# Fitting a minibinder to a DUF4783 domain

The surface this binder covers is made mostly of β-strands, where aromatic side chains lie among charged ones, with a loop at the edge. It belongs to a DUF4783 domain-containing protein from Bacteroidota.

Target sequence: MQRLFIILFLAVSGQIFGQGEAAFFTAFKNNDIPVIENYLEQQLDFCLFENQQFLSNKEVSAQLKKFLSSNKVVAVEVLHKGTSKNGNAQYKVAKLITANDTYRLFVFSSGAINAKSIKELRIDKF

Starting minibinder, 76 residues: NSSRKRRRTMYEPIMKAMREAAKKAGLPEEAMLYREGDLMENFGVTKEQFDKFEKEFQKGFDEAAEEAAEEEAKQQ

Co-folded model of the target and the binder:
Amino acid sequence: MQRLFIILFLAVSGQIFGQGEAAFFTAFKNNDIPVIENYLEQQLDFCLFENQQFLSNKEVSAQLKKFLSSNKVVAVEVLHKGTSKNGNAQYKVAKLITANDTYRLFVFSSGAINAKSIKELRIDKF
Amino acid sequence: NSSRKRRRTMYEPIMKAMREAAKKAGLPEEAMLYREGDLMENFGVTKEQFDKFEKEFQKGFDEAAEEAAEEEAKQQ
Repeated sequence: MQRLFIILFLAVSGQIFGQGEAAFFTAFKNNDIPVIENYLEQQLDFCLFENQQFLSNKEVSAQLKKFLSSNKVVAVEVLHKGTSKNGNAQYKVAKLITANDTYRLFVFSSGAINAKSIKELRIDKF
Repeated sequence: NSSRKRRRTMYEPIMKAMREAAKKAGLPEEAMLYREGDLMENFGVTKEQFDKFEKEFQKGFDEAAEEAAEEEAKQQ
């Protein structure tokens, strides 16, 4: 009994510490806006189709909430990625397969995708 | 000209570097839409072509990232 409760409690706590690239893309599949928002820098470049803006993380997450509510993600496929020589700049391009259409997600981060690391996010038609 | 936005993003220079690397390596322009395995299986891209693409793209990406870091430092 006690060991089972301790393991369960640690597993929940471990989810918070285990966030990374996989958790970020999984959050798109789960429409988990608070998780996505936690990866965004305080302000970032955001482009939804042709609308390029520089917004707060909360403004971006609000637009993502509207987009993902209308476009339920069924799969995320990372197509390619790159890391600068010193590791301080990384990008990923992923395919967002949704119930309606397929979209391209571009992510640029300071280092690996982690809490408050995303400096630019873009969604385009595929 | 003076109405142009001055804020640069990383998307365009990264995509440009990728297109230029693909051209130098003899890959299709759509290379950035596919995984490595798909390029080899579906477009006949050799390991040598892909390695050249990665080398050329890494060079272009590093240049774009360095330029962005220098621009950011000037604004501070």

All structures here are predicted, and every effect on binding is computed from them rather than measured. Each candidate is compared with the reference, the best design so far. Replacements are always in the binder, and the residues they contact are the target's.

## 1. Positions 7, 10 and 14

The first candidate has histidine in place of Arg7, lysine in place of Met10 and tryptophan in place of Ile14. Arg7 forms a salt bridge with target Asp45, Met10 rests on Phe108, and Ile14 nestles among Tyr91, Phe106 and Phe108. Would this candidate lose grip on the target?

Yes, its predicted grip loosens. His7 offers Asp45 only a hydrogen bond, Lys10 keeps methionine's contacts, and Trp14 trades Phe108 for Val93. Weaker charge pairing or excess bulk could be responsible.

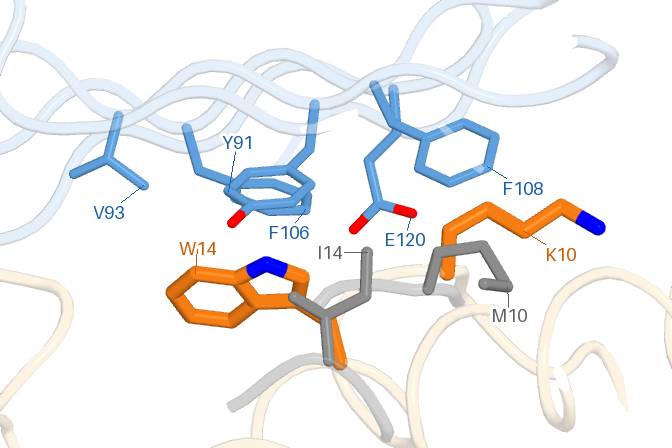
Tryptophan in place of Ile14 and lysine in place of Met10, with old side chains gray, new ones orange, and target Tyr91, Phe106 and Phe108 blue. Here and below, any dashes link polar atoms that lie close in one sampled model; some don't hold up in repeat predictions, and the text doesn't count them.

## 2. Positions 10, 11 and 58

Next come glutamine in place of Met10, isoleucine in place of Tyr11 and tyrosine in place of Gln58. Met10 meets target Phe108, Tyr11 lies against Phe106 and Arg122 while hydrogen-bonding to Arg104, and Gln58 bonds to Thr83's backbone. Will the target be bound less tightly?

Yes, less tightly in the prediction. Gln10 preserves its contacts, but Ile11 loses the Arg104 bond and Tyr58 merely leans on Gly82. The missing hydrogen bonds may contribute.

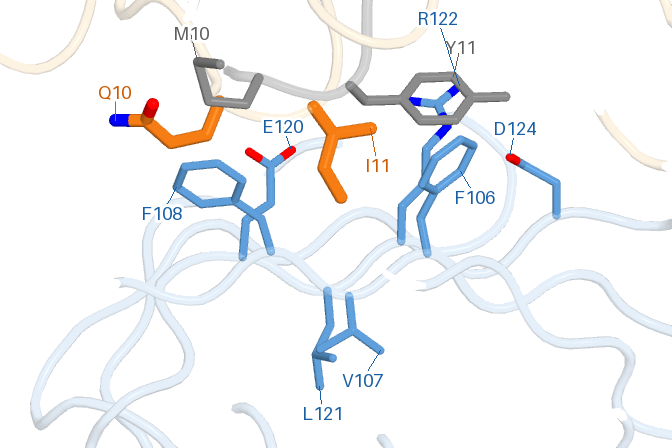
Isoleucine in place of Tyr11 and glutamine in place of Met10, near target Phe106, Phe108 and Arg122.

## 3. Positions 7, 34 and 35

This candidate puts lysine in place of Arg7, valine in place of Tyr34 and isoleucine in place of Arg35. The arginines pair with target Asp45 and Glu77 respectively, while Tyr34 grazes Leu79 and His80. Gain, loss or wash?

A predicted loss. Lys7 hardly reaches Asp45, Val34 has no lasting partner, and Ile35 keeps only Leu79. Both salt bridges go, a plausible cost.

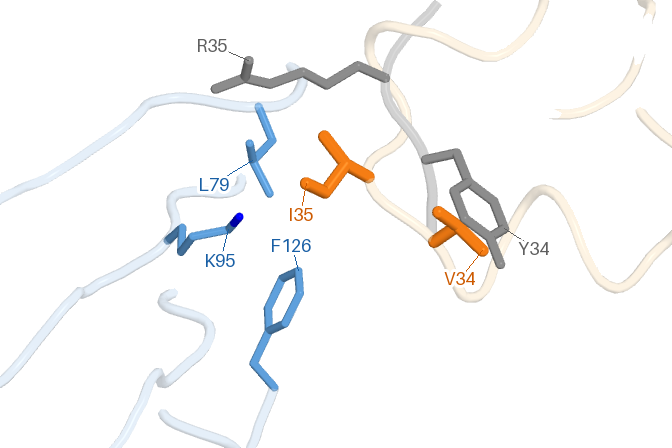
Isoleucine in place of Arg35 and valine in place of Tyr34, near target Leu79 and Phe126, with the old binder overlaid on the new pose.

## 4. Positions 7, 11 and 61

Now take isoleucine in place of Arg7, valine in place of Tyr11 and serine in place of Phe61. Arg7 holds target Asp45, Tyr11 covers Phe106, and Phe61, in the second helix, fits between Tyr91 and the Ser84 loop. Does affinity improve?

No, predicted affinity drops steeply, and the binder cannot be placed reliably. Removing two rings and a charge together probably leaves too little to hold it.

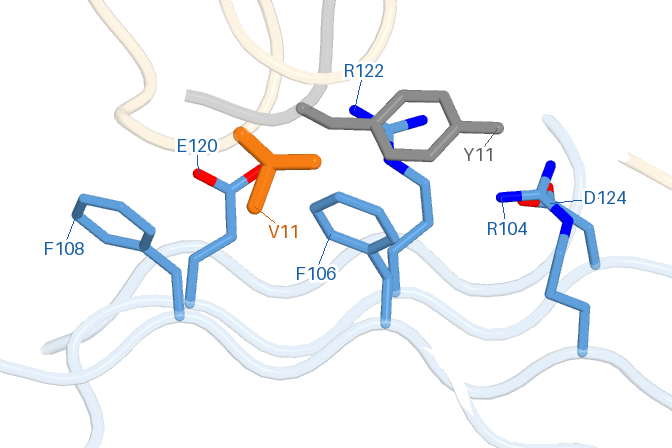
Valine in place of Tyr11, near target Arg104, Phe106 and Arg122.

## 5. Positions 18, 34 and 37

Here we have tyrosine in place of Met18, aspartate in place of Tyr34 and glutamate in place of Gly37. Met18 touches target His80 and Tyr91, Tyr34 brushes Leu79 and His80, and Gly37 has no partner. Would the grip suffer?

No, the modelled grip stays about the same, and the reference stands. None of the new side chains engages firmly, and binder Met32 loses its backbone bond to His80. The contacts do not explain why this costs so little.

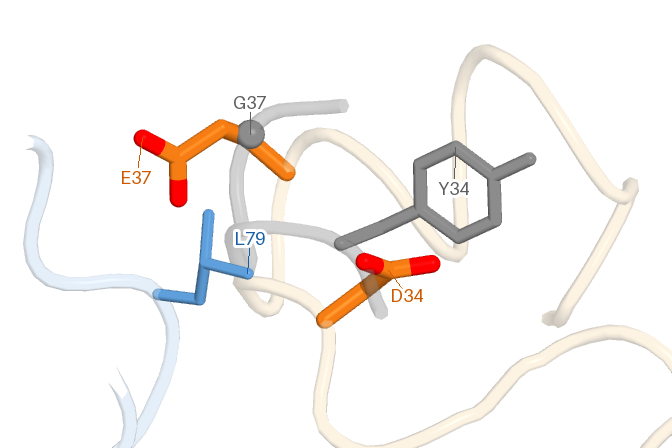
Aspartate in place of Tyr34 and glutamate in place of Gly37, near target Leu79.

## 6. Position 11

Consider lysine in place of Tyr11, whose ring lies against target Phe106 and Arg122 and whose hydroxyl reaches Arg104. Will binding be less tight?

Yes, it is predicted to weaken. Lys11 gains a salt bridge to Asp124 but brings its positive charge close to Arg122. Repulsion and the missing ring probably outweigh the new pairing.

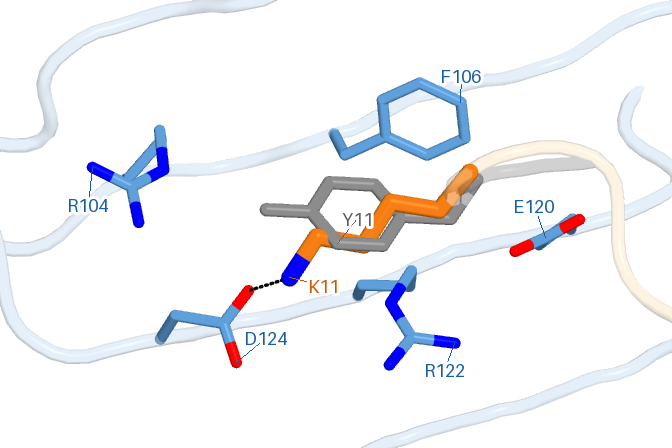
Lysine in place of Tyr11, near target Phe106, Arg122 and Asp124.

## 7. Positions 7, 11 and 65

Try methionine in place of Arg7, arginine in place of Tyr11 and glycine in place of Ala65. Arg7 pairs with target Asp45, Tyr11 meets Phe106 and Arg122, and Ala65 skims Ser84 and Ala89. Is that a gain, a loss or a wash?

A large predicted loss, with no dependable binding arrangement. Possible causes include the lost salt bridge, charge repulsion at position 11 and glycine loosening the second helix.

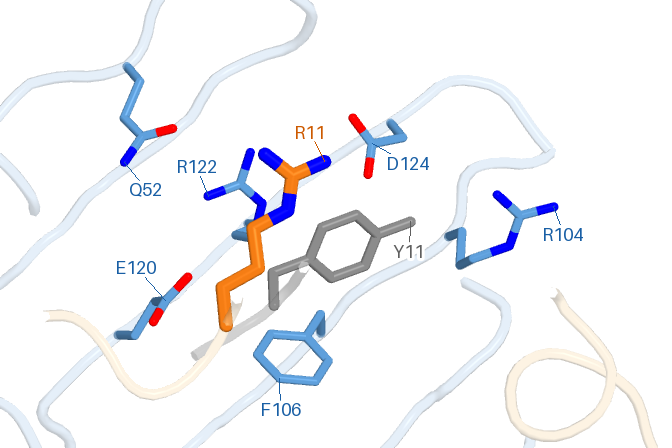
Arginine in place of Tyr11, near target Arg104, Phe106 and Arg122.

## 8. Positions 11, 34 and 37

This candidate has histidine in place of Tyr11, aspartate in place of Tyr34 and phenylalanine in place of Gly37. Tyr11 bonds to target Arg104, while the two loop residues make little or no contact. Can you tell whether affinity improves?

Yes, predicted affinity improves, and all three replacements enter the reference. His11 hydrogen-bonds to Arg122, Asp34 pairs with Arg104 and touches Phe126, and Phe37 rests on His80. The loop's new contacts may outweigh binder Arg35's lost bridge to Glu77.

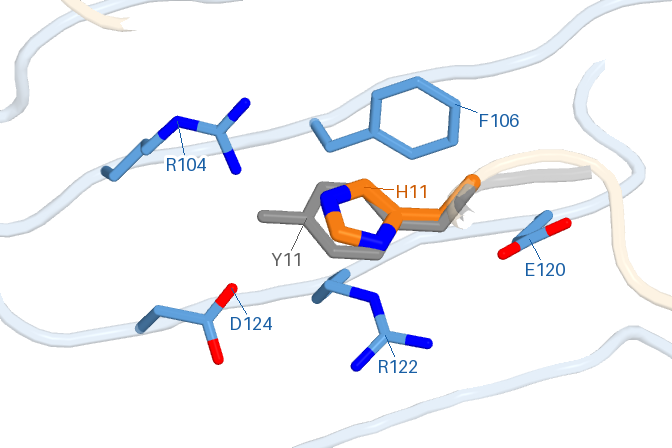
Histidine in place of Tyr11, near target Arg104, Phe106 and Arg122.

## 9. Positions 35, 37 and 62

Next are histidine in place of Arg35, tyrosine in place of Phe37 and proline in place of Asp62. Arg35 now grazes target Leu79 and His80, Phe37 touches His80, and Asp62 bonds to Lys85's backbone. Would this variant lose its grip?

Yes, the predicted grip loosens greatly, leaving the binder's placement uncertain. Proline is a suspect because it disrupts helices and cannot make aspartate's bond, but it is not tested alone.

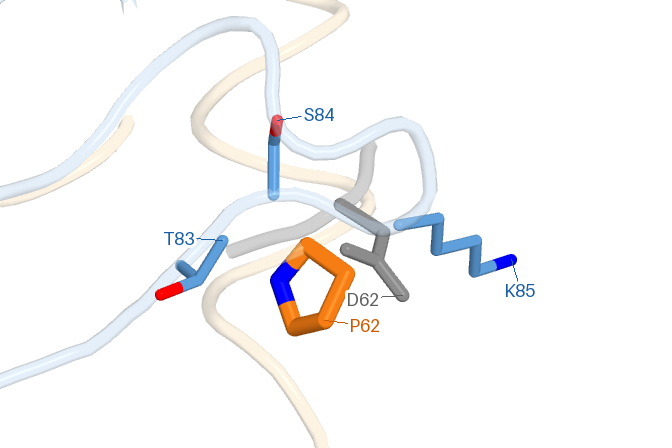
Proline in place of Asp62, near target Thr83, Ser84 and Lys85.

## 10. Positions 34, 58 and 72

Take isoleucine in place of Asp34, leucine in place of Gln58 and leucine in place of Glu72. The old residues bond to target Arg104, Thr83 and Lys119 respectively. Will the target be held less tightly?

Yes, far less tightly in the model. Ile34 makes a backbone bond to His80, but neither leucine finds a partner. Hydrocarbon side chains cannot supply the lost polar bonds, which likely explains the fall.

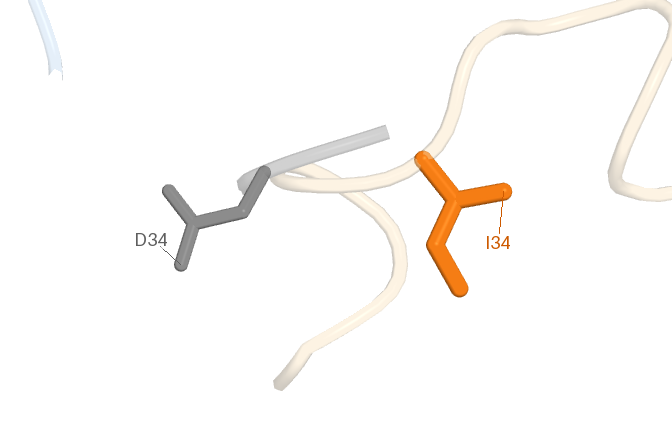
Isoleucine in place of Asp34, with the old binder overlaid on the new pose.

## 11. Position 35

The only replacement is isoleucine in place of Arg35, a loop residue that just brushes target Leu79 and His80. Gain, loss or wash?

A heavy predicted loss. Ile35 has no lasting contact, but so small a change at the interface does not account for the outcome.

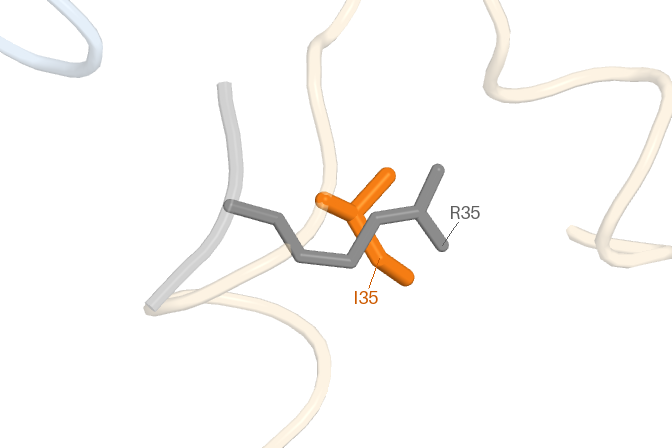
Isoleucine in place of Arg35, with the old binder overlaid on the new pose.

## 12. Position 18

This candidate has just tyrosine in place of Met18, which reaches from the first helix to target His80 and Tyr91. Does affinity rise?

No, predicted affinity falls sharply. Tyr18 keeps His80 but loses Tyr91. A rigid ring may fit here less easily than flexible methionine, although candidate 5 tolerates it with a different loop.

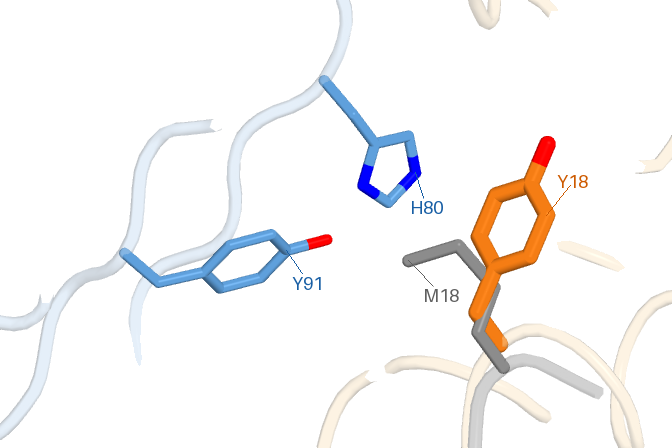
Tyrosine in place of Met18, near target His80 and Tyr91.

## 13. Position 39

Now consider tyrosine in place of Leu39, a loop residue with no regular partner on the target. Would the grip loosen?

No, the predicted grip tightens, and Tyr39 joins the reference. It makes no lasting contact either, but binder Glu36 gains a salt bridge to target Lys95. The effect may be indirect, through the loop's shape.

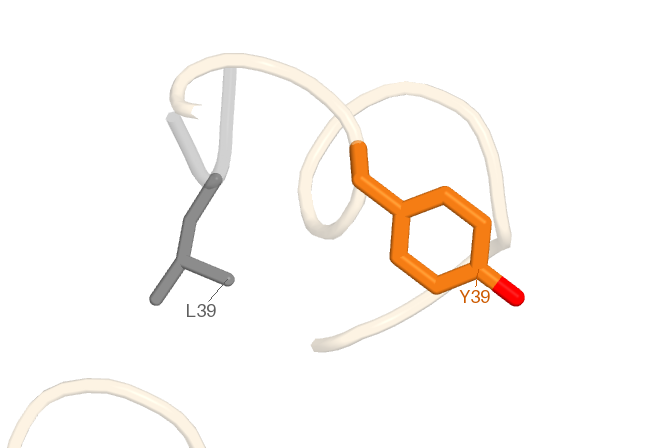
Tyrosine in place of Leu39, with the old binder overlaid on the new pose.

## 14. Position 11

Here we put tyrosine in place of His11, which lies against target Phe106 and hydrogen-bonds to Arg122. Will binding be less tight?

No, it is predicted to be about equally tight, so the reference keeps His11. Tyrosine loses that bond but retains the packing and the backbone bond to Glu120. Either ring seems to serve, suggesting that histidine does not drive candidate 8's gain.

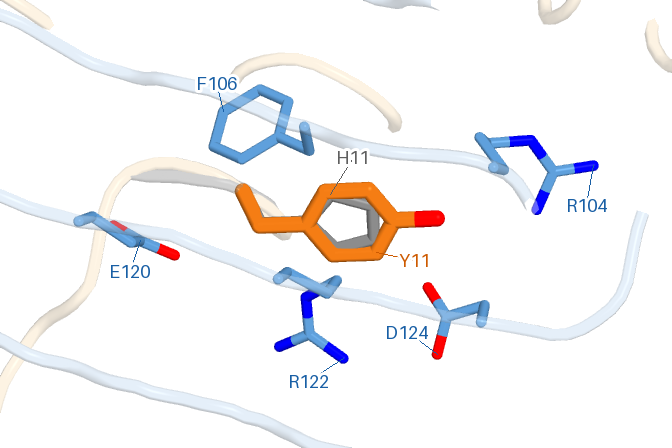
Tyrosine in place of His11, near target Phe106, Glu120 and Arg122.

## 15. Position 18

With Tyr39 present, try tyrosine in place of Met18, still touching target His80 and Tyr91. Is it a gain, a loss or a wash?

A large predicted loss. Tyr18 keeps both partners and even hydrogen-bonds to His80, so the contacts alone offer no explanation. An added bond does not guarantee a better fit.

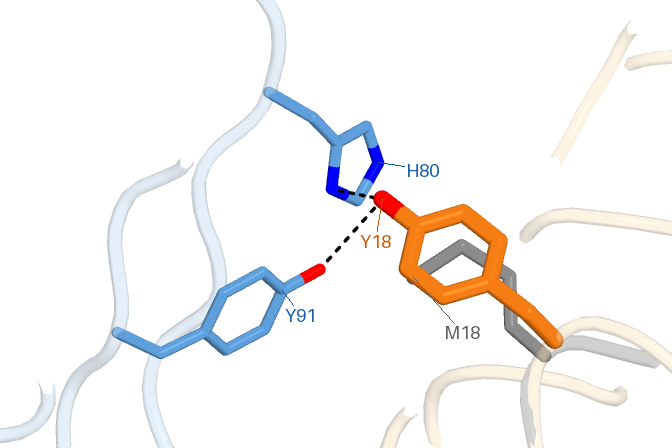
Tyrosine in place of Met18, beside target His80 and Tyr91.

## 16. Positions 11, 18 and 72

This candidate combines tyrosine in place of His11, tyrosine in place of Met18 and leucine in place of Glu72. His11 bonds to target Arg122, Met18 meets His80 and Tyr91, and Glu72 pairs with Lys119. Does affinity improve?

No, computed affinity drops a long way. Tyr18 misses Tyr91, and the bridges to Lys119 and Lys95 disappear. Given candidates 14 and 15, Tyr18 could be enough to explain it.

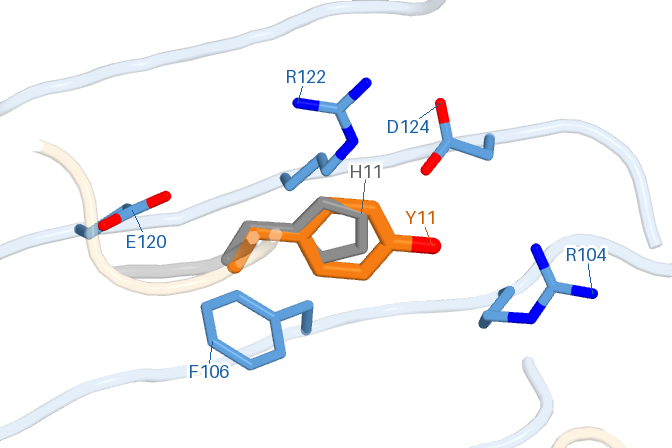
Tyrosine in place of His11, near target Arg104, Phe106 and Arg122.

## 17. Positions 10, 14 and 33

Take glycine in place of Met10, methionine in place of Ile14 and isoleucine in place of Leu33. Met10 and Ile14 both touch target Phe108, and Leu33's backbone bonds to His80. Would the binder lose grip?

Yes, the predicted grip loosens markedly, and the binder shifts. Gly10 only grazes the surface, Met14 loses Phe108, and Ile33 lets go of His80. Poorer seating of the first helix probably contributes.

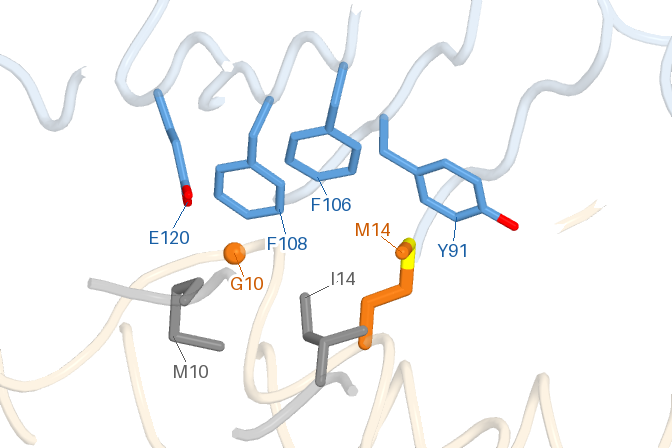
Methionine in place of Ile14 and glycine in place of Met10, near target Tyr91, Phe106 and Phe108.

## 18. Positions 11, 35 and 40

Next come tyrosine in place of His11, isoleucine in place of Arg35 and proline in place of Met40. His11 meets target Phe106 and Arg122, Arg35 touches His80, and Met40 has no partner. Will the target be bound less tightly?

No, more tightly in the prediction, and the reference adopts all three. Tyr11 packs as before, Ile35 makes only glancing contact and Pro40 none. However, binder Phe37 gains a backbone-to-backbone bond with Leu79 and Leu33 reaches Arg104, while the Lys95 bridge goes. Proline may stiffen the loop into a shape that accommodates Ile35, though no candidate isolates it.

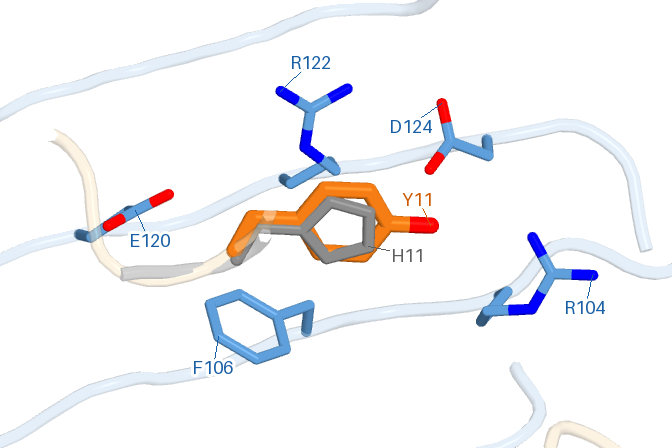
Tyrosine in place of His11, beside target Phe106, Glu120 and Arg122.

## 19. Positions 7, 11 and 58

Consider leucine in place of Arg7, phenylalanine in place of Tyr11 and phenylalanine in place of Gln58. Arg7 pairs with target Asp45, Tyr11 covers Phe106 and Arg122, and Gln58 bonds to Thr83. Gain, loss or wash?

A large predicted loss. Phe11 keeps tyrosine's contacts, but Leu7 disengages and Phe58 only rests on Gly82. The polar bonds lost at positions 7 and 58 are the likelier cause.

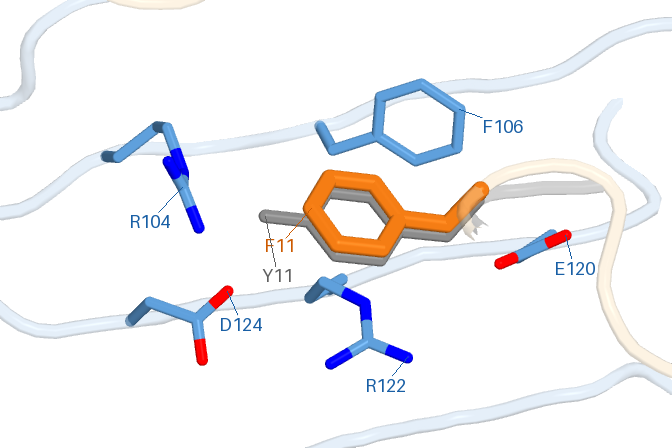
Phenylalanine in place of Tyr11, near target Phe106, Glu120 and Arg122.

## What this target wants

Candidate 18 is the best overall, with a confidently modelled interface and far better predicted binding than the start. It differs only in the loop, at Asp34, Ile35, Phe37, Tyr39 and Pro40.

Final sequence: NSSRKRRRTMYEPIMKAMREAAKKAGLPEEAMLDIEFDYPENFGVTKEQFDKFEKEFQKGFDEAAEEAAEEEAKQQ

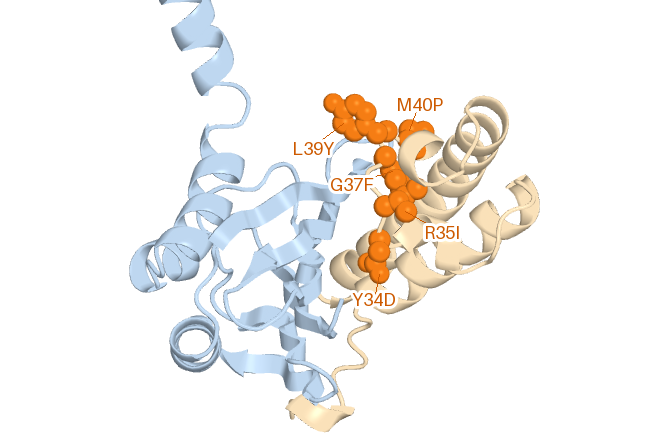
The final complex, with the target pale blue, the binder pale orange and side chains that differ from the start as orange spheres.

The predictions favor hydrophobic side chains over the target's aromatic patch: binder Met10 and Ile14 against Phe108 and its neighbors, flexible Met18 by His80, and Phe61 beside Tyr91. Position 11 does well with tyrosine or histidine against target Phe106 and Arg122.

Around that patch, they favor matched polar partners: binder Arg7 for target Asp45, Asp34 for Arg104, Glu72 for Lys119, and Gln58 and Asp62 for the backbone of Thr83 and Lys85. Evidence for these comes from combined replacements, so their individual worth is uncertain. The binder's loop does best with Phe37 against target His80, apparently supported by Tyr39 and perhaps Pro40.

The predictions argue against positive charge at position 11, tyrosine at 18, hydrophobic replacements for the polar partners, and Ile35 without the accompanying loop changes.